The surface this binder covers on immunity protein 26 of a Bacteroidales polymorphic toxin system is a helical stretch, part hydrophobic and part acidic, bordered by loops and a strand. The binder is a helical miniprotein of 93 residues. All structures and binding outcomes described here are computed predictions, and none has been measured.

Target sequence: MVKKKIYERPIHREQSNYYLLVHEKTMLENSYDFIDCNIKAEKGNQLLVVFGHYNQTGVNYSYKIVYDGYNPPKVWILSPNLVTDPPHIYEDKSLCLYYPKEQPWKYGRSSLYSHIIPWTHEWILFYEIWKITGVWEHPEINHGLSSKV

Starting binder: QDDEDEEEFRSLLRRFRERMGEDNPDLAEEFVSKVERVYRQLRSGGLDGDDFFEFQEEFEEFFEKIMKAVGDDDLEIRALMLLIFLHLAILYR

In silico complex, binder last:
Amino acid sequence: MVKKKIYERPIHREQSNYYLLVHEKTMLENSYDFIDCNIKAEKGNQLLVVFGHYNQTGVNYSYKIVYDGYNPPKVWILSPNLVTDPPHIYEDKSLCLYYPKEQPWKYGRSSLYSHIIPWTHEWILFYEIWKITGVWEHPEINHGLSSKV
Amino acid sequence: QDDEDEEEFRSLLRRFRERMGEDNPDLAEEFVSKVERVYRQLRSGGLDGDDFFEFQEEFEEFFEKIMKAVGDDDLEIRALMLLIFLHLAILYR
């Protein structure tokens, strides 16, 4: 019985990813009123593109998420302009939201609606605090709010 | 660990009260009372997503009012408010 499930579905990867993207779109739309997302088709690939806002800092941030349902998603801050070379940003200007070696992206378990959205908002909070204090401490590592200025 | 996290949260609230001083006592206490209630609810597991979302909007209003009252250049109040919110957001997660 269990062996039949292992044998099925490896050959229709594109269809599997599309259903995952539809699920993410549905969950995002049901969970958050600050996002707008659409699934786009590009050269036989499906992409979920998400635009979101976060203004808890007194500054309205807008951001973009791109997810193909297969590779880890990428997030960019669209506005405001970031300072030059902030911490936790990759060379392509996408955000470093987590440590892949400690928390790898888990296909079917990691999600935009429950992981990427909260992590993006936390990144914005850490960034704004870091601009004032010079300290950026990741929540999973530091249980205190100590400053090292 | 939970006791250390609570002590640090309460230290932030104490520093916030001290920085607000006598110039803004009612606004300071209104904010502190709200965040203390949210903190207690989060620690007890009794705050759902709709309630936390409502708090996020209330926090935006508090942030705007407080920064207007103390001045947008009061970086210490700005950092304290963001740190307080970050604590609550991580606890909600």

The binder lays its fourth helix along the target's Glu122, Leu125, Phe126, Glu128, Ile129 and Ile132, while its third helix meets the target loop around Gln56 and Thr57. Each mutant is made from the working design, the best so far, and compared with it.

The first substitution, L75E, puts a charge on the fourth helix, where Leu75 only grazes the target's Ile132. With it in place, the binder is predicted to underperform the working design, and leucine stays. The glutamate grazes the same residue, so the contacts do not explain the loss.

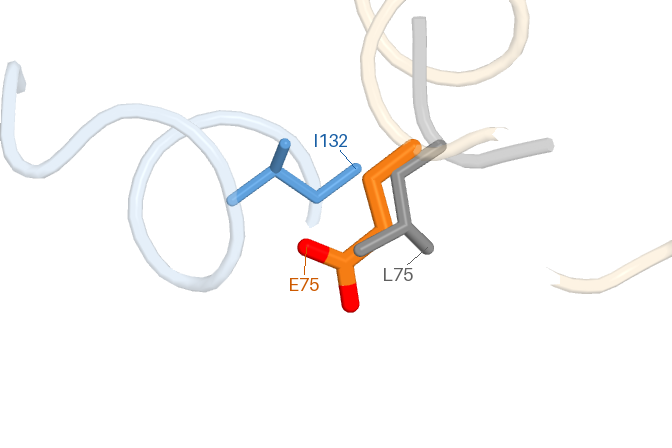
L75E beside target Ile132, with the old side chain in gray, the new one in orange and the target's residues in blue. Throughout, dashed lines are the polar contacts of just the one model drawn; the description keeps to bonds found in a majority of the models.

Further along that helix, F85Q replaces a phenylalanine resting on the target's Gln56 and Leu125. In the calculation it appears to boost binding, and it enters the working design. Gln85 keeps the Leu125 contact and hydrogen-bonds to target Tyr54. Binder Arg93 also gains contact with target Trp119, although the third helix loses contacts with target Gln56. An amide probably suits this boundary because it can satisfy a polar neighbor as a phenyl ring cannot.

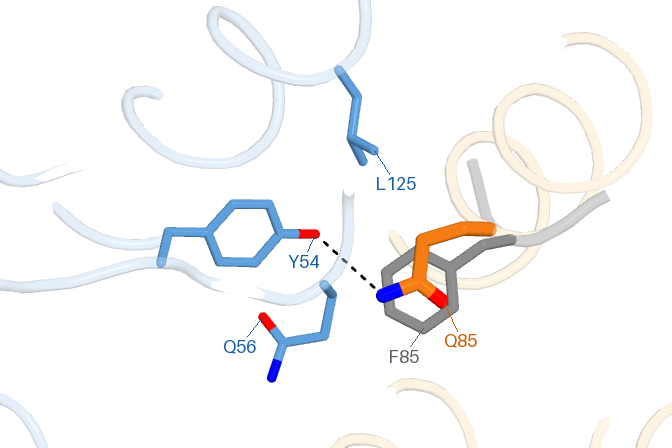
F85Q with target Tyr54, Gln56 and Leu125.

A89V enlarges a fourth-helix alanine that scarcely reaches the target's Glu122 and Leu125. In essence, it moves predicted binding nowhere, and it is not kept. The valine does settle against Leu125, but this small addition of hydrophobic contact seems to count for little.

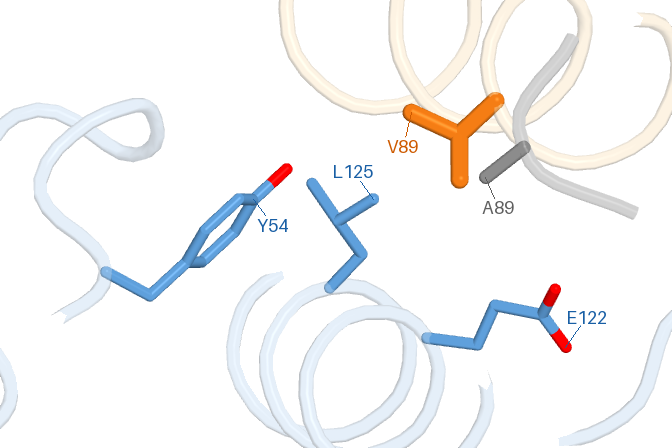
A89V with target Tyr54, Glu122 and Leu125.

R78N shortens a fourth-helix arginine that hydrogen-bonds to the backbone of target Thr57, forms a salt bridge with Glu128 and lies against Ile132. With asparagine in place, the modelled binder falls far below the working design. Asn78 retains only the Ile132 contact, and a restored backbone hydrogen bond between binder Gln56 and target Gln56 does not compensate. Asparagine presumably lacks the reach and charge to tie the target's loop and helix together.

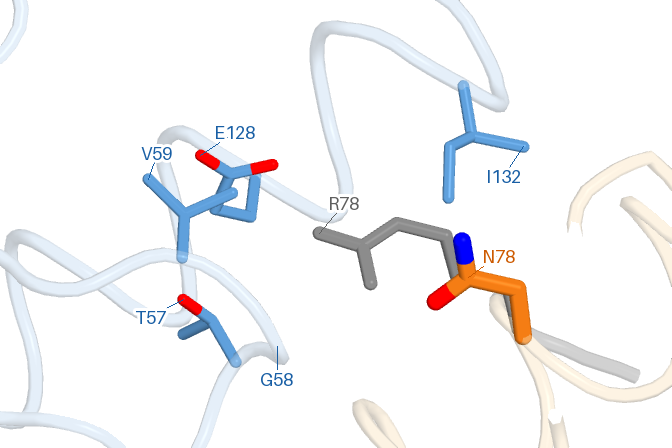
R78N with target Thr57, Glu128 and Ile132.

Another mutant pairs E4Y, at a first-helix glutamate that brushes target His143, with R78Y at the same bridging arginine. By the prediction, the pair appears to compromise binding severely. Tyr4 lies against target Glu140, while Tyr78 hydrogen-bonds to both the Thr57 backbone and Glu128 and still meets Ile132. The missing salt bridge is a likely cause, though the substitutions are not tested apart.

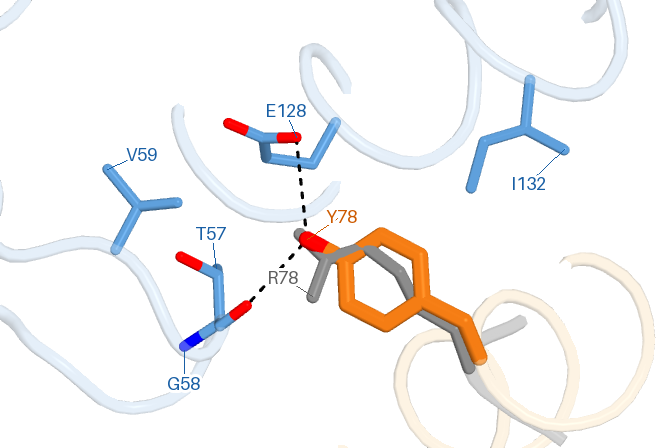
R78Y with target Thr57, Glu128 and Ile132.

L82E and L86Y alter the middle of the fourth helix. Leu82 sits on the target's Thr57, Glu128 and Ile129, and Leu86 on its Glu122, Leu125, Phe126 and Ile129. Together they push predicted binding sharply downward. The mutant cannot be placed reliably on the target, so its contacts are unknown. A carboxylate beside Glu128, a bulky phenol in a site fitted by leucine, or both may be responsible.

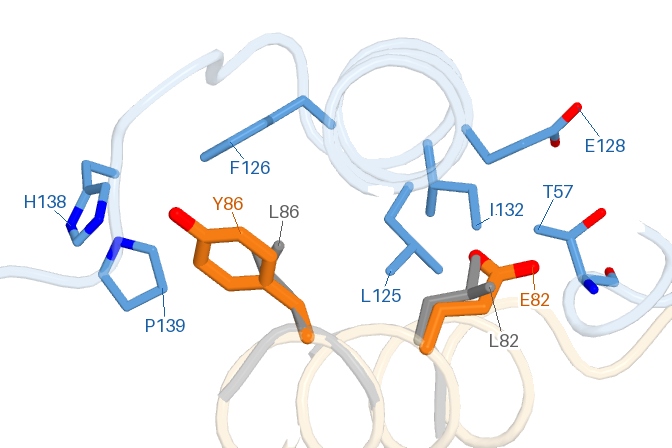
L82E and L86Y laid onto the earlier design's pose, with target Thr57, Leu125, Phe126 and Glu128.

E8H changes a first-helix glutamate that has no lasting target contact in the working design. With histidine in place, the binder is expected to match that design, which is retained. His8 hydrogen-bonds to the backbone of target Pro139 and Glu140 and rests on the latter. Such peripheral bonds may do little more than replace bonds to water.

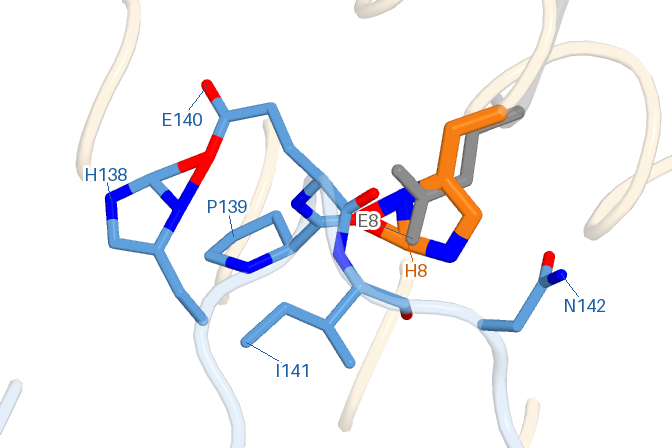
E8H beside the target loop from His138 to Asn142.

E60H replaces a third-helix glutamate lying on target Asn55, and its companion L82Q replaces the leucine on target Thr57, Glu128 and Ile129. In the model, the combination appears to weaken binding greatly. The binder adopts a different pose, with His60 hydrogen-bonded to target Glu137 and Gln82 against target Leu125 and Phe126. Losing a hydrophobic anchor at position 82 would fit both this mutant and the one containing L82E, but neither isolates it.

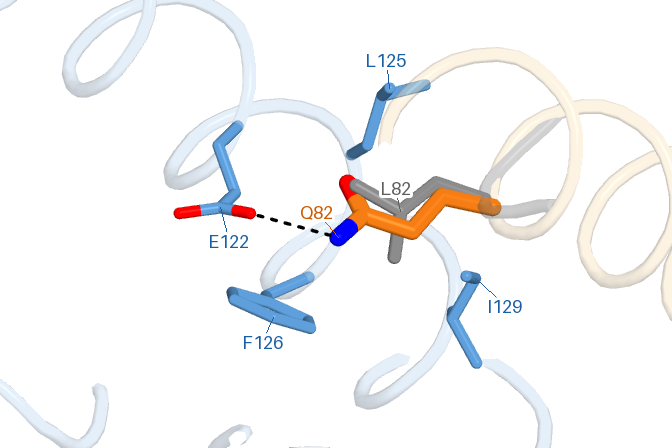
L82Q with target Glu122, Leu125, Phe126 and Ile129, the old binder laid onto the new pose.

F63H, at a third-helix phenylalanine covering target Thr57 and Gly58, comes with R78K, at the arginine spanning Thr57 and Glu128. On balance, they push computed binding downward. His63 still touches Thr57, but Lys78 keeps only Ile132, while the backbone hydrogen bond between the two chains' Gln56 residues returns. Positive charge alone apparently cannot reproduce the reach and branched geometry of arginine, although F63H may share the blame.

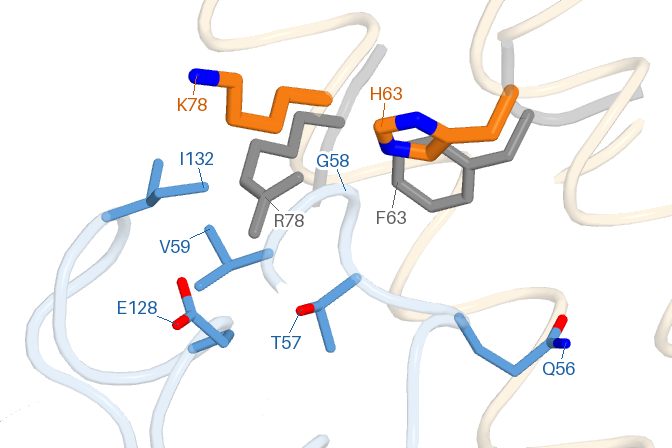
R78K and F63H with target Thr57, Gly58, Glu128 and Ile132.

R93A trims the binder's terminal arginine, which lies against target Trp119 and Glu122 and forms a salt bridge with the latter. With alanine in place, the binder is predicted to trail the working design. Ala93 only skims target Pro118 and Glu122, and renewed contact between the Gln56 residues does not make up the difference. The arginine probably secures this end of the interface through both charge and packing.

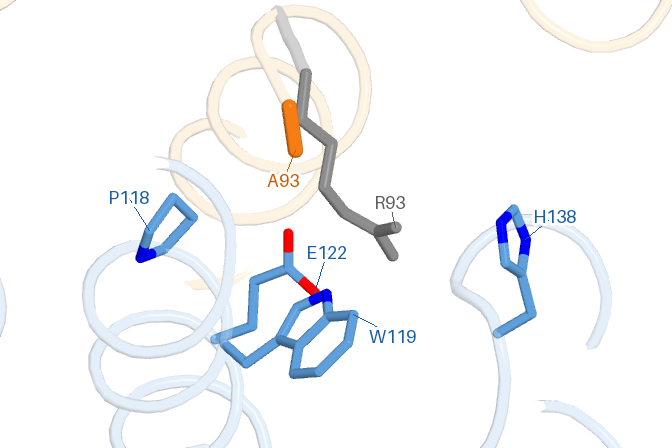
R93A with target Pro118, Trp119, Glu122 and His138.

E4W and R78Y replace the glutamate brushing target His143 and the arginine that engages target Thr57, Glu128 and Ile132. As computed, they appear to damage binding heavily. Trp4 rests on target Glu140, and Tyr78 again hydrogen-bonds to the Thr57 backbone and Glu128. The repeated result suggests that neutral hydrogen bonds cannot replace the ion pair, though both tyrosine mutants also carry an aromatic residue at position 4.

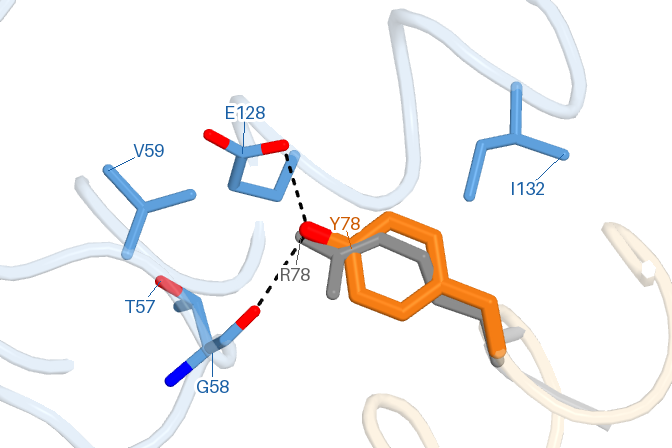
R78Y among target Thr57, Gly58, Val59, Glu128 and Ile132.

D5R and E60K reverse two charges, at first-helix Asp5, which has no persistent target contact, and at Glu60, which lies on target Asn55. Together they push predicted binding upward, and both join the working design. Arg5 finds no steady partner and Lys60 only grazes target Asn55 and Gln56, so direct contacts do not explain the gain. Making a very acidic binder less negative may ease its approach to a glutamate-bearing surface, but neither substitution can be credited alone.

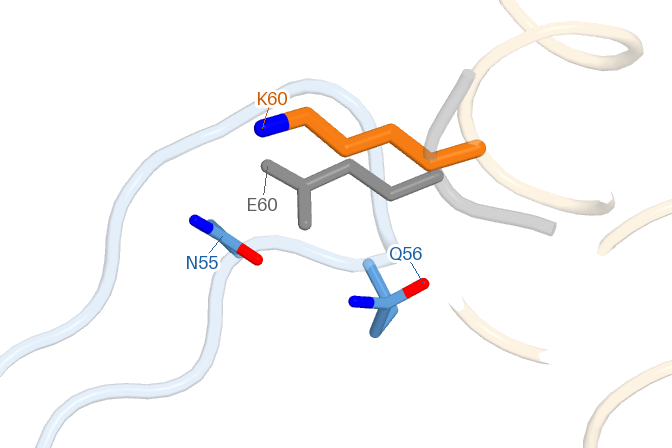
E60K with target Asn55 and Gln56.

F53A removes a third-helix ring that just reaches target Tyr32. With alanine in place, the modelled binder equals the working design, and the substitution is set aside. Ala53 makes no lasting contact, while binder Leu86 picks up target Pro139. The ring seems too marginal to contribute much.

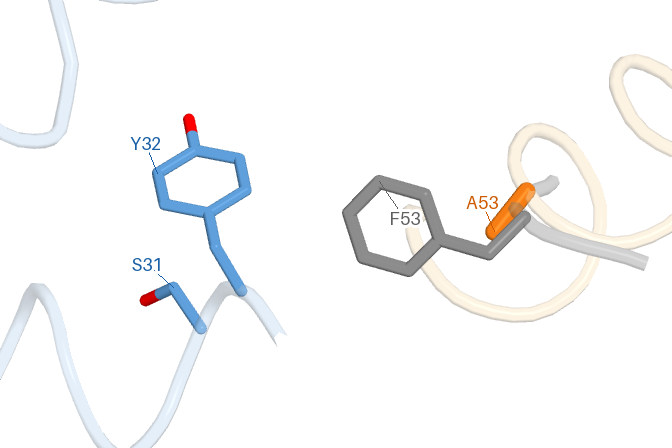
F53A with target Ser31 and Tyr32.

L82W and L83R replace neighboring leucines that share the target's Ile129, with Leu82 also touching Thr57 and Glu128. In the calculation, they appear to compromise binding severely. Trp82 spreads onto target Leu125 and Ile132 as well, and Arg83 forms a salt bridge with target Glu137, but the pose shifts. Although binder Lys60 gains a hydrogen bond to target Asn55, Arg78 loses its bonds to Thr57 and Glu128, and Gln85 its bond to Tyr54. The added bulk probably levers these polar groups out of register.

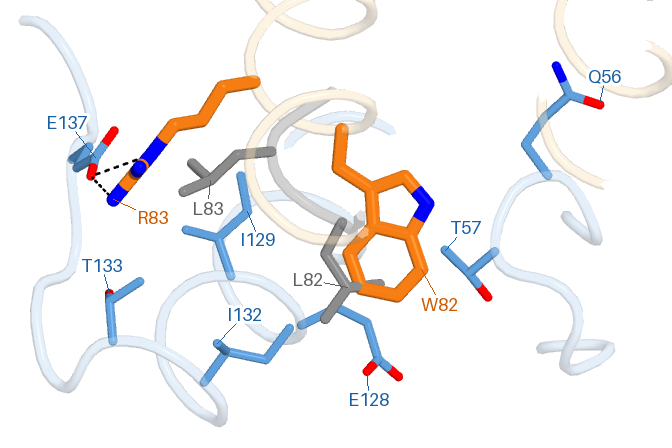
L82W and L83R with target Thr57, Glu128, Ile129, Ile132 and Glu137.

E8Y replaces a glutamate now close to the like charge of target Glu140, and I90N a fourth-helix isoleucine in slight contact with target Glu122. Jointly they drive expected binding far downward. The binder shifts, with Asn90 on target Pro139, Leu83 on target Glu137 and Tyr8 just reaching that same glutamate. Any relief of repulsion seems outweighed by the displacement. The tolerance of E8H casts some suspicion on I90N, without settling the matter.

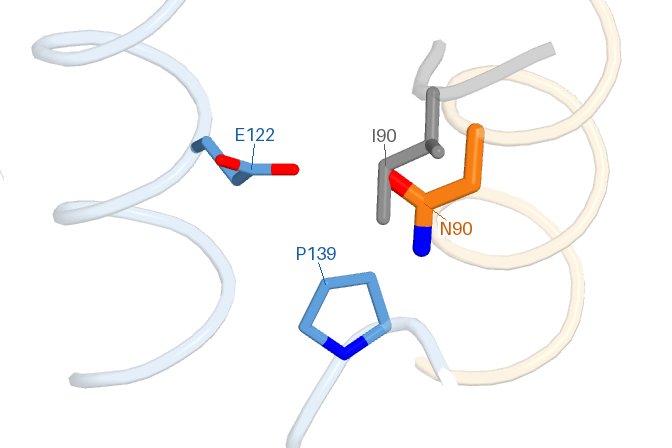
I90N with target Glu122 and Pro139.

H87D places an acid on the fourth helix, where histidine lightly touches target His138 and Pro139. With it in place, the binder is predicted to match the working design, which stands. Asp87 has no steady partner, suggesting that the original contact is dispensable.

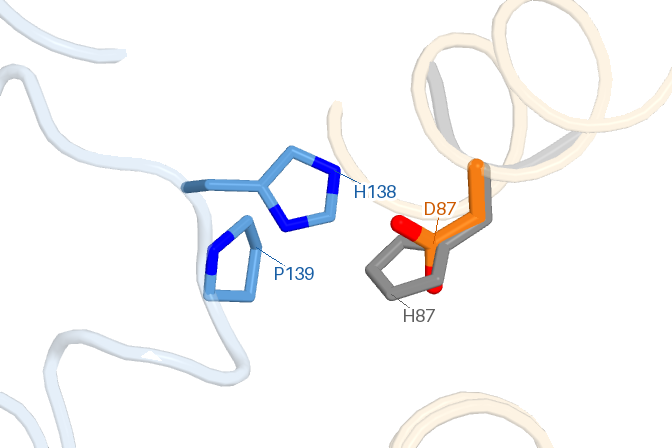
H87D with target His138 and Pro139.

R15Q neutralizes a first-helix arginine with no sustained target contact. By the prediction it appears neutral, and it is not carried forward. The glutamine is equally unengaged, as fits a position outside the interface.

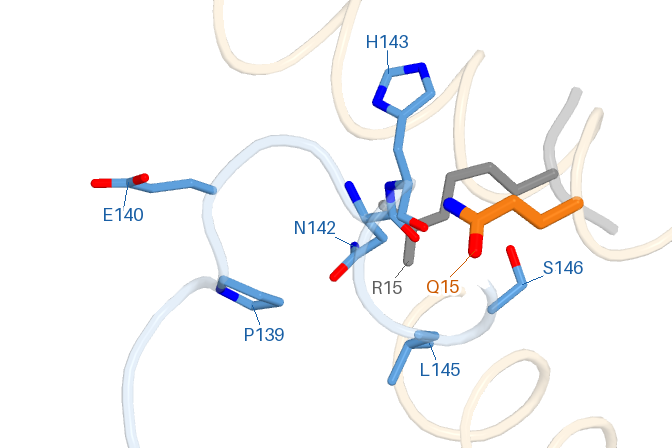
R15Q with target Pro139, Glu140, Asn142, His143, Leu145 and Ser146.

R93F puts an aromatic ring in place of the arginine held against target Trp119 and Glu122. Overall, it pushes modelled binding downward. Phe93 rests on target Pro118 instead, and a new salt bridge between binder Arg5 and target Glu140 does not offset the loss. Taken with R93A, this suggests that bulk alone cannot stand in for arginine's hold on Trp119 and Glu122.

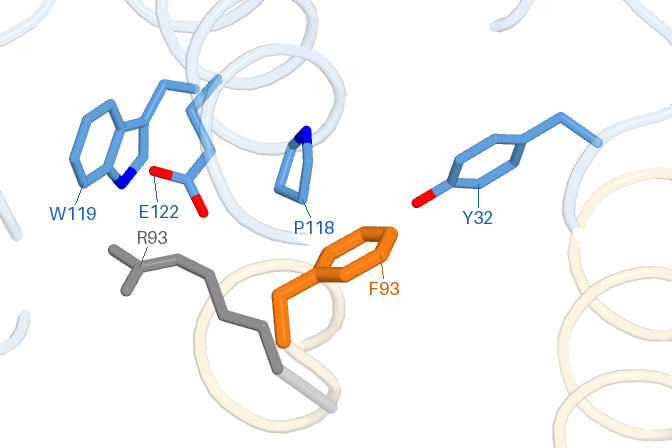
R93F with target Tyr32, Pro118, Trp119 and Glu122.

The best design overall carries D5R, E60K and F85Q. It is predicted to bind far better than the starting binder, and its interface is modelled with confidence.

Final binder: QDDEREEEFRSLLRRFRERMGEDNPDLAEEFVSKVERVYRQLRSGGLDGDDFFEFQEEFKEFFEKIMKAVGDDDLEIRALMLLIQLHLAILYR

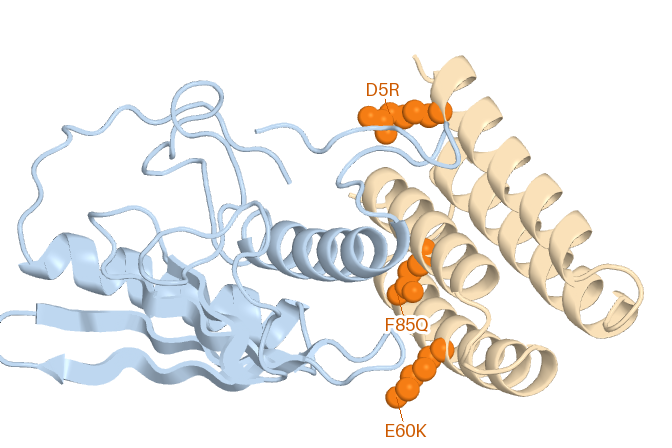
The whole final complex, with the target in pale blue, the binder in pale orange and the side chains of D5R, E60K and F85Q as orange spheres.

For this target, the predictions favor a helix with a hydrophobic center and well-placed polar groups around it. Binder Ala79, Leu82, Leu83 and Leu86 cover the target's Leu125, Phe126, Ile129 and Ile132, while Phe63 on the adjacent helix rests on target Thr57. Arginine is preferred at position 78, to join the target's Thr57 backbone to Glu128, and at position 93, to pair with target Glu122 beside Trp119. Position 85 does better with a glutamine that reaches target Tyr54 than with phenylalanine. Basic residues at positions 5 and 60 are favored over acidic ones, at least as a pair.

The same predictions argue against replacing either anchoring arginine, putting glutamate at position 75, or combining E8Y with I90N. They also disfavor polar or oversized replacements for the central leucines, although that evidence comes entirely from double mutants. The single substitutions tried at binder positions 8, 15, 53, 87 and 89 change little, so extra contacts at the rim are expected to matter less than keeping the central leucines seated and the polar anchors aligned.